Q: The target is a bacterial ABM domain-containing protein: MSIGRVTVLEFQSPEDVDAAEAYYEKIRDQAFPTLELVLNIRTGPTSLMSIATYPSYDAAARNLPARQVFQKEVRARVTDTFYHEGDITYFFQNAVPVVEKERQP

The starting antibody Fv, numbered sequentially along each chain, is: VH: QVQLKQSDAELVKPGASVKISCKASGYKIEEGRVHWVKQKPEQGLDWIGYIQAFEGDIKYNEKFKDKVTLTADKSSSTASMHLNSLTSEDSAVYFCKRTVLHSEYWGQGTTLTVSS VL: DILMTQSHKFMSTSVGDRVSITCKASQDILNNLAWYQQKPGRSPKVLIYSATNRATGVPDRFTGSGSGTDFTLTISNVQSEDLTDYFCQQKYSDPRTFGVGTKLELK

Structure prediction before any mutation:
Amino acid sequence: MSIGRVTVLEFQSPEDVDAAEAYYEKIRDQAFPTLELVLNIRTGPTSLMSIATYPSYDAAARNLPARQVFQKEVRARVTDTFYHEGDITYFFQNAVPVVEKERQP
Amino acid sequence: QVQLKQSDAELVKPGASVKISCKASGYKIEEGRVHWVKQKPEQGLDWIGYIQAFEGDIKYNEKFKDKVTLTADKSSSTASMHLNSLTSEDSAVYFCKRTVLHSEYWGQGTTLTVSS
Amino acid sequence: DILMTQSHKFMSTSVGDRVSITCKASQDILNNLAWYQQKPGRSPKVLIYSATNRATGVPDRFTGSGSGTDFTLTISNVQSEDLTDYFCQQKYSDPRTFGVGTKLELK
Repeated sequence: MSIGRVTVLEFQSPEDVDAAEAYYEKIRDQAFPTLELVLNIRTGPTSLMSIATYPSYDAAARNLPARQVFQKEVRARVTDTFYHEGDITYFFQNAVPVVEKERQP
Repeated sequence: QVQLKQSDAELVKPGASVKISCKASGYKIEEGRVHWVKQKPEQGLDWIGYIQAFEGDIKYNEKFKDKVTLTADKSSSTASMHLNSLTSEDSAVYFCKRTVLHSEYWGQGTTLTVSS
Repeated sequence: DILMTQSHKFMSTSVGDRVSITCKASQDILNNLAWYQQKPGRSPKVLIYSATNRATGVPDRFTGSGSGTDFTLTISNVQSEDLTDYFCQQKYSDPRTFGVGTKLELK
């Protein structure tokens, strides 16, 4: 049963958020091979909430060393961190992407 | 409710070592950074460092690097600060603190008195 | 290390007044500044985070302003319980550093 990991990072500046995401994208596939899905939400100009899913707590735990490397790499830009893990009890994704469109009058 | 409860005041002799503990409730100790702060009378506040137990991340103010060791025990949800080779300059009130989504939670403080 | 300077160690005021406490950083820290209140024998309490944002439960009479190197905590309509110590902390880089504080006293 898949689990979710919520990570909140507070940064010095908005540019540091962009840099951290660029670094994550560069290393993601090699560093986190058990990752199923990741969503990043900018919850403020310098705040990032990342929701990642894994097949199990054990699968997430196997990536902990790589997560620690990532955290050390971004540490100089980060002013606070928070994390929590839990079971995914509900998941839905549309088969066809919902696209925002301008409505004509 | 998040609370941090610190261990009781200590009176110790120069050269001794002491452990100051900080027990978390409402949140697990490893979910965020636990910071430690020193306050001497009329001299203000010094940041000692932090421990983030899940990330395996410990950082010290260089000023305290040889004086302090930070640890955490996930099973008891307790962070601890070990001070060695105590001198009168170590007499102070010590606080632990953590931040949860811009709210700050401080322990009540632990007074350490190093007396000859 | 980033030095945080509060130019006034003591400030005198009266209940009902408006007072401004200043804090200057030795280098640009953007908005990475917090203001704290501390009453005698108590733990510090955060009033303002990120230079301008009021923490939960903090009365509207407390206002933070500034960015970069120059920061101000303004207390409008000072109350008797506000006559205590205030200090700033930069959270931009480690080691995090504090101002020495400003004691607000009755005139």

A: All structures and binding effects here are computational predictions, not experimental measurements.

Q: What does heavy-chain E31S+G56D do?

A: It ranks about level with the start, which remains the incumbent. Serine keeps the backbone hydrogen bond with target Y83 but loses the bond to H84, while aspartate only grazes the target. New contacts, including heavy-chain Y27 against target H84, may compensate.

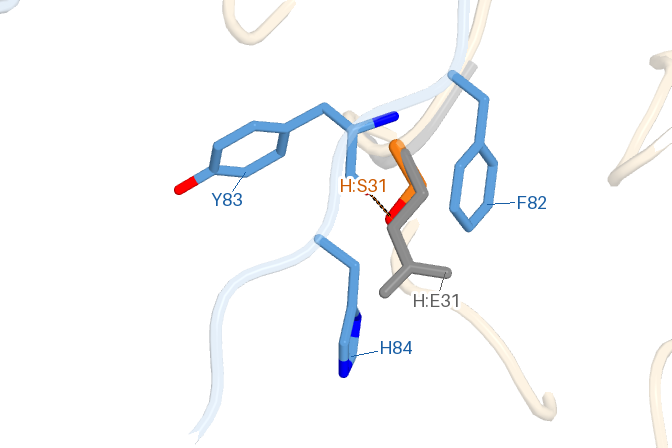
Heavy-chain E31S, with the old side chain gray, the new one orange, and target F82, Y83 and H84 blue. In every panel, a dashed line is a polar contact in that particular model; the text goes by what most predictions agree on, which may be fewer bonds.

Q: And heavy-chain E31I+I58L + light-chain S93P?

A: This candidate ranks far worse. Isoleucine cannot replace glutamate's hydrogen bond to target H84, and heavy-chain Y27 leaves target F82. Leucine's backbone bonds to target R75, and proline makes no lasting contact. No single substitution can be blamed.

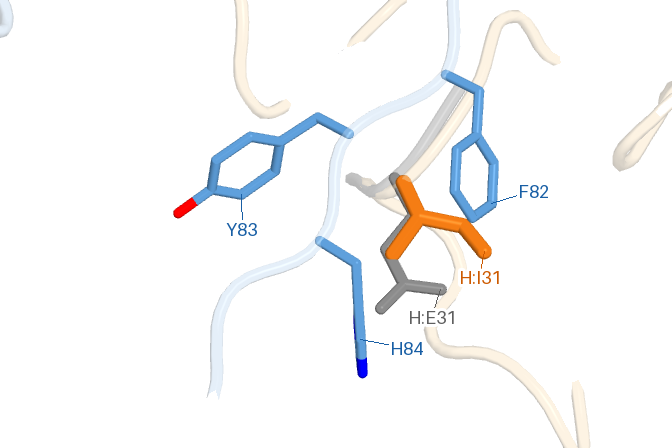
Heavy-chain E31I beside target F82, Y83 and H84.

Q: How about heavy-chain E31Y+R33I+Y50F?

A: It ranks far worse. The original residues lie along target R75 and V78 through H84, but the candidate cannot be placed reliably, leaving no new contacts to interpret.

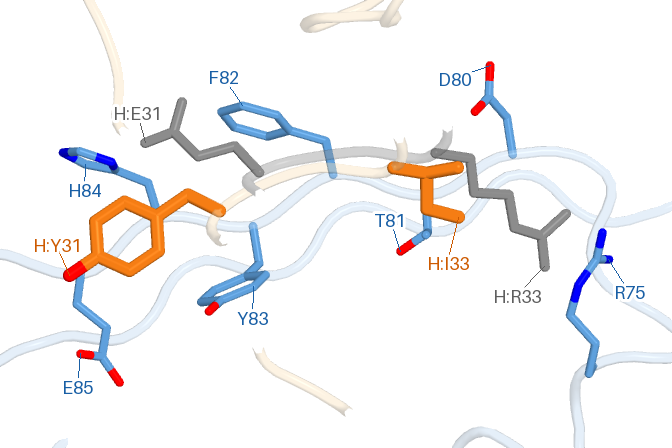
Heavy-chain E31Y+R33I with target R75 and D80 through E85.

Q: What about heavy-chain Y50A + light-chain L30I+S93A?

A: The ranking is far worse. Heavy-chain position 50 loses a glancing contact with target R75, and heavy-chain E55 no longer rests against target R67. Light-chain I30 still meets target S13, and light-chain A93 grazes target Q12. These modest changes hardly explain the drop.

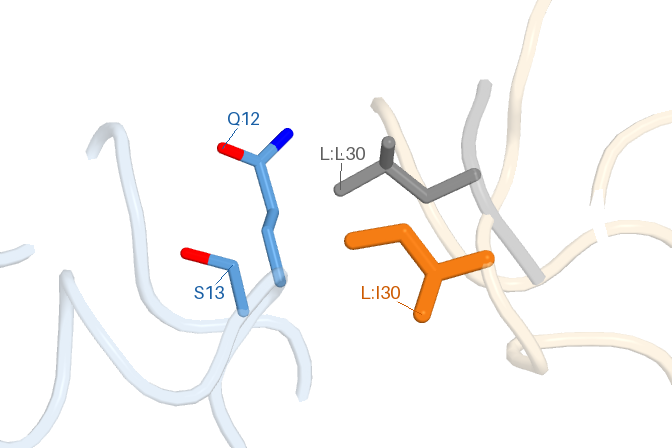
Light-chain L30I beside target Q12 and S13.

Q: How does light-chain N32D+Y92F fare?

A: Worse than the incumbent. Position 32 loses its hydrogen bond to the target Q12 backbone, plausibly because aspartate lacks asparagine's donor group. Phenylalanine keeps its own backbone bond to Q12 but fits less closely.

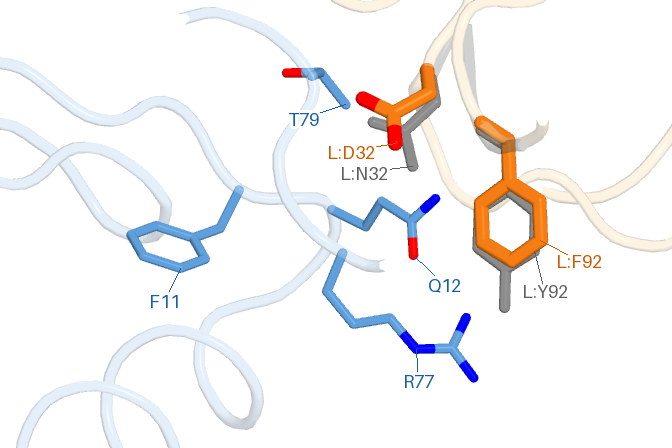
Light-chain N32D+Y92F with target F11, Q12, R77 and T79.

Q: And heavy-chain D57N + light-chain Y92Q+R96S?

A: That ranks far worse. The original residues supply, respectively, a salt bridge to target R75 and hydrogen bonds to Q12 and the T79 backbone. No dependable arrangement emerges for the candidate, so the cause is uncertain.

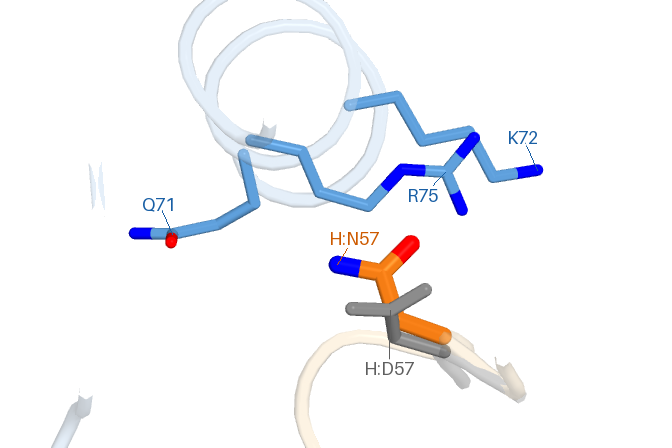
Heavy-chain D57N near target Q71, K72 and R75.

Q: What comes of light-chain L30G+N32H?

A: It ranks better and becomes the incumbent. Glycine gives up contact with target S13, but histidine lies against target Q12 and hydrogen-bonds to the backbones of F11 and Q12, where asparagine bonded only to Q12. A polar ring seems to suit this exposed backbone, though neither substitution is isolated.

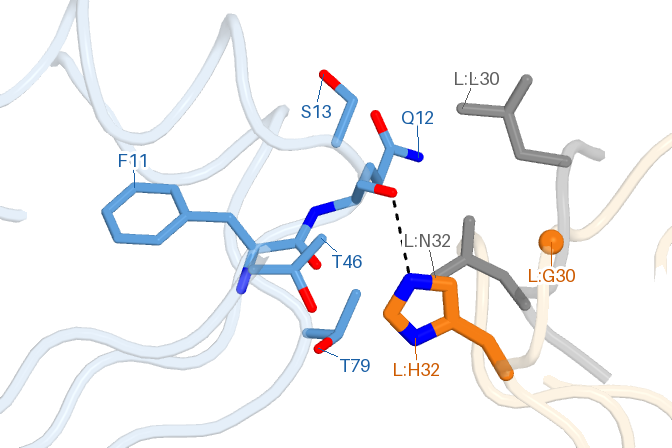
Light-chain L30G+N32H with target F11, Q12 and S13.

Q: What about heavy-chain R33S+D57E?

A: The pair ranks worse. Serine bonds to the backbone of target V78, where arginine bonded to T79. Glutamate touches V78 and loses aspartate's salt bridge to target R75, suggesting that side-chain length matters as well as charge.

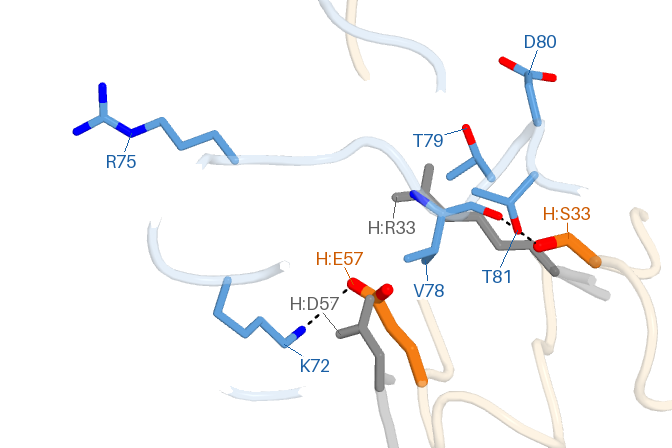
Heavy-chain R33S+D57E with target R75, V78 and T79.

Q: And heavy-chain Y50W+F54D+L101W?

A: This ranks better, and all three carry forward into the incumbent. Leucine at 101 met target F82; the broader tryptophan covers V6, V8, F82 and H84, a largely hydrophobic strand surface. Aspartate trades phenylalanine's contacts with target L64, R67 and Q68 for a salt bridge to R5 and a hydrogen bond to Y83. Position 50 still only grazes target R75. Better burial and charge pairing may both contribute.

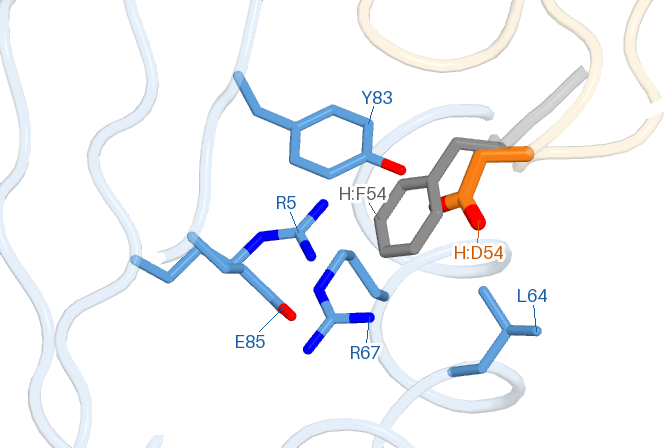
Heavy-chain F54D among target R5, L64, R67 and Y83.

Q: How does heavy-chain Y27F+D54P+I58L compare?

A: It ranks worse. Position 27 loses target F82 and H84, and proline forfeits aspartate's bonds to target R5 and Y83. Either loss could matter. Leucine preserves the backbone bond to target R75.

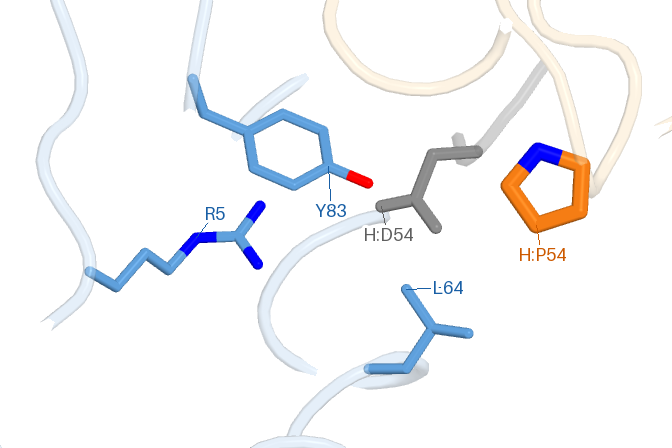
Heavy-chain D54P near target R5, L64 and Y83.

Q: What of heavy-chain Y27Q+Q52K + light-chain S93D?

A: Far worse than the incumbent. Glutamine only skims target H84, where tyrosine lay against F82 and H84, and heavy-chain E31 loosens against both. Lysine makes little contact, and light-chain D93 gains a hydrogen bond to target Q12. Lost aromatic packing is a plausible cause.

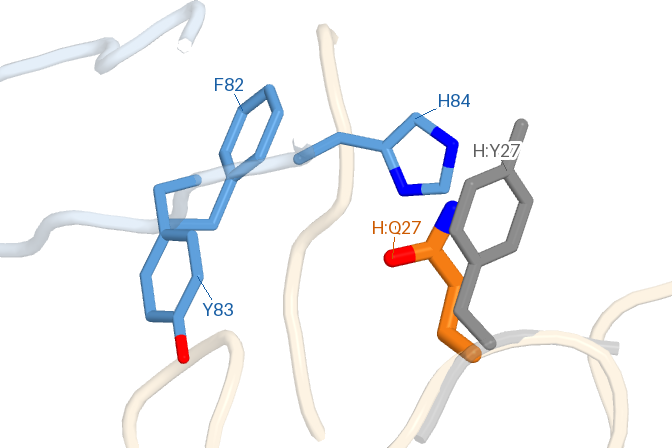
Heavy-chain Y27Q beside target F82, Y83 and H84.

Q: And heavy-chain D54F+E55N?

A: The ranking is essentially unchanged, so the incumbent stays. Phenylalanine gives up the bonds to target R5 and Y83 but spreads across L64, R67, Q68 and Q71. Position 55 shifts from target Q71 toward K72. Packing can apparently stand in for charge pairing here.

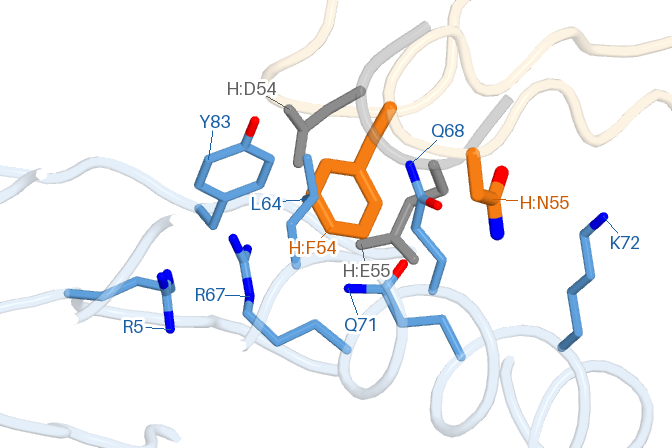
Heavy-chain D54F+E55N with target R5, L64, R67, Q68, Q71, K72 and Y83.

Q: How about heavy-chain Y27S+E31L+V100S?

A: This candidate ranks far worse. All three positions lose their packing against target F82, and positions 27 and 31 also lose target H84. New hydrogen bonds to H84 from heavy-chain S100 and W101 apparently cannot compensate.

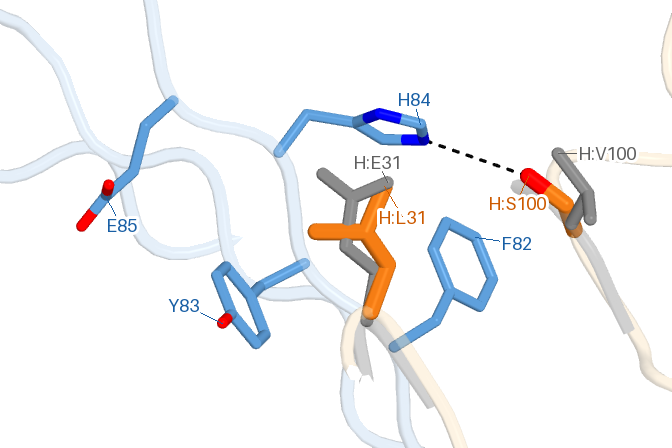
Heavy-chain E31L+V100S beside target F82 through E85.

Q: What happens with heavy-chain E31S+W101L + light-chain Y92F?

A: It ranks far worse. Leucine merely brushes target V8 and M49, surrendering tryptophan's broad coverage. Serine loses target H84, while phenylalanine retains target Q12. Since E31S is tolerated in an earlier candidate, W101L is the likeliest cause.

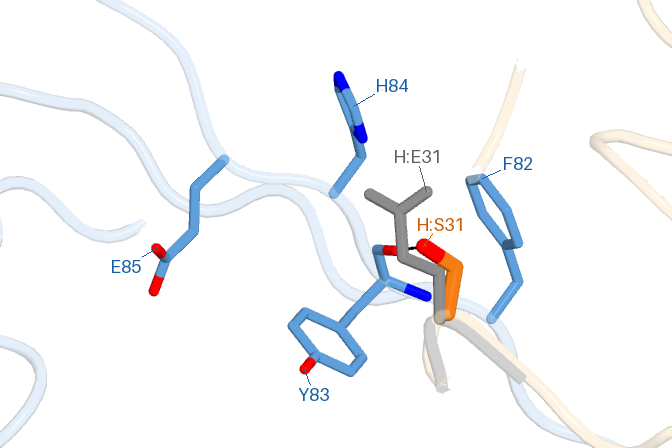
Heavy-chain E31S beside target F82 through E85.

Q: And heavy-chain R33L+D54F?

A: The pair ranks far worse. Leucine rests on target T81, but its side chain cannot make arginine's hydrogen bond to the V78 backbone. Phenylalanine again swaps polar bonds for packing. That swap is tolerated alongside E55N, so suspicion falls on R33L.

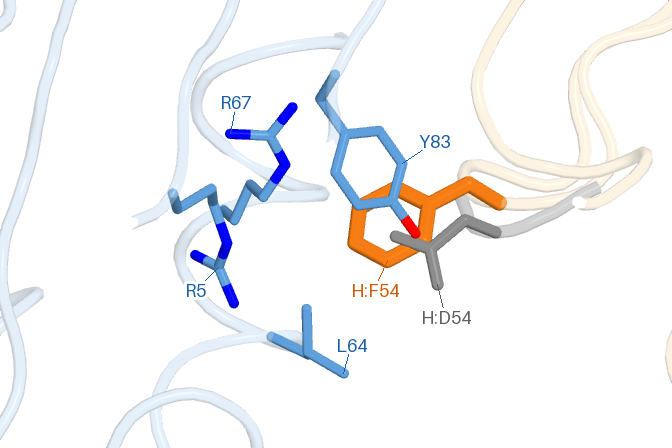
Heavy-chain D54F among target R5, L64, R67 and Y83.

Q: Where does heavy-chain G56Y + light-chain Y92F land?

A: About level, leaving the incumbent in place. Tyrosine settles against target Q68, which glycine hardly reached. Phenylalanine keeps the contacts with target Q12, suggesting that the hydroxyl at 92 is dispensable.

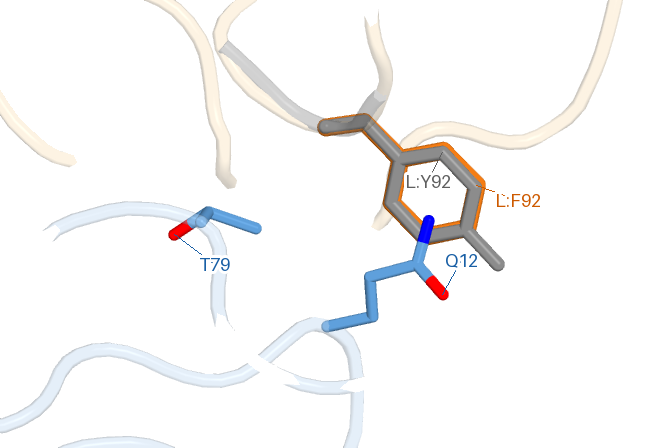
Light-chain Y92F near target Q12 and T79.

Q: What about heavy-chain Y27L+D57Y + light-chain S93D?

A: It ranks far worse. Leucine loses target F82 and H84. Tyrosine lies against target K72 and R75 but, being uncharged, cannot keep the R75 salt bridge. Light-chain position 93 still only skims target Q12, so the heavy-chain losses probably dominate.

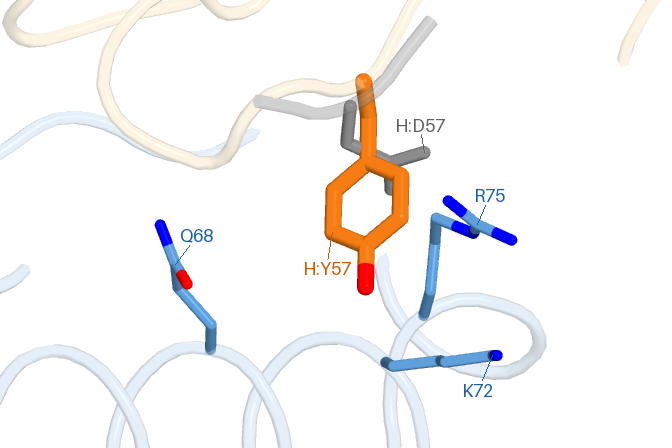
Heavy-chain D57Y near target Q68, K72 and R75.

Q: Which design ranks best overall?

A: The one carrying heavy-chain Y50W+F54D+L101W + light-chain L30G+N32H. It ranks far better than the start, with a confidently predicted interface: VH: QVQLKQSDAELVKPGASVKISCKASGYKIEEGRVHWVKQKPEQGLDWIGWIQADEGDIKYNEKFKDKVTLTADKSSSTASMHLNSLTSEDSAVYFCKRTVWHSEYWGQGTTLTVSS VL: DILMTQSHKFMSTSVGDRVSITCKASQDIGNHLAWYQQKPGRSPKVLIYSATNRATGVPDRFTGSGSGTDFTLTISNVQSEDLTDYFCQQKYSDPRTFGVGTKLELK

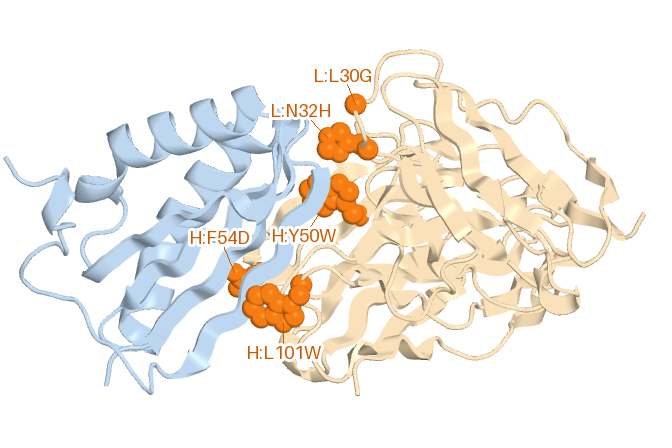
The final complex, with the target pale blue, the binder pale orange and the substituted side chains as orange spheres.

Q: What does this target want from a binder?

A: The predictions favor aromatic and hydrophobic cover on the target's strands: heavy-chain Y27, V100 and W101 around target F82, with the tryptophan extending to V6 and V8. Polar contacts surround that patch. Heavy-chain E31 pairs with the target Y83 backbone and bonds to H84, heavy-chain R33 and light-chain R96 bond to the target backbone at V78 and T79, and light-chain H32 does so at target F11 and Q12. Target R75 appears to prefer a short acid at heavy-chain 57, while heavy-chain 54 can take aspartate or, alongside E55N, phenylalanine.

The predictions disfavor replacing heavy-chain Y27, R33 or D57, shrinking W101, or putting a bulky hydrophobic residue at heavy-chain 31. Because every candidate combines substitutions, these preferences for individual positions remain inferences.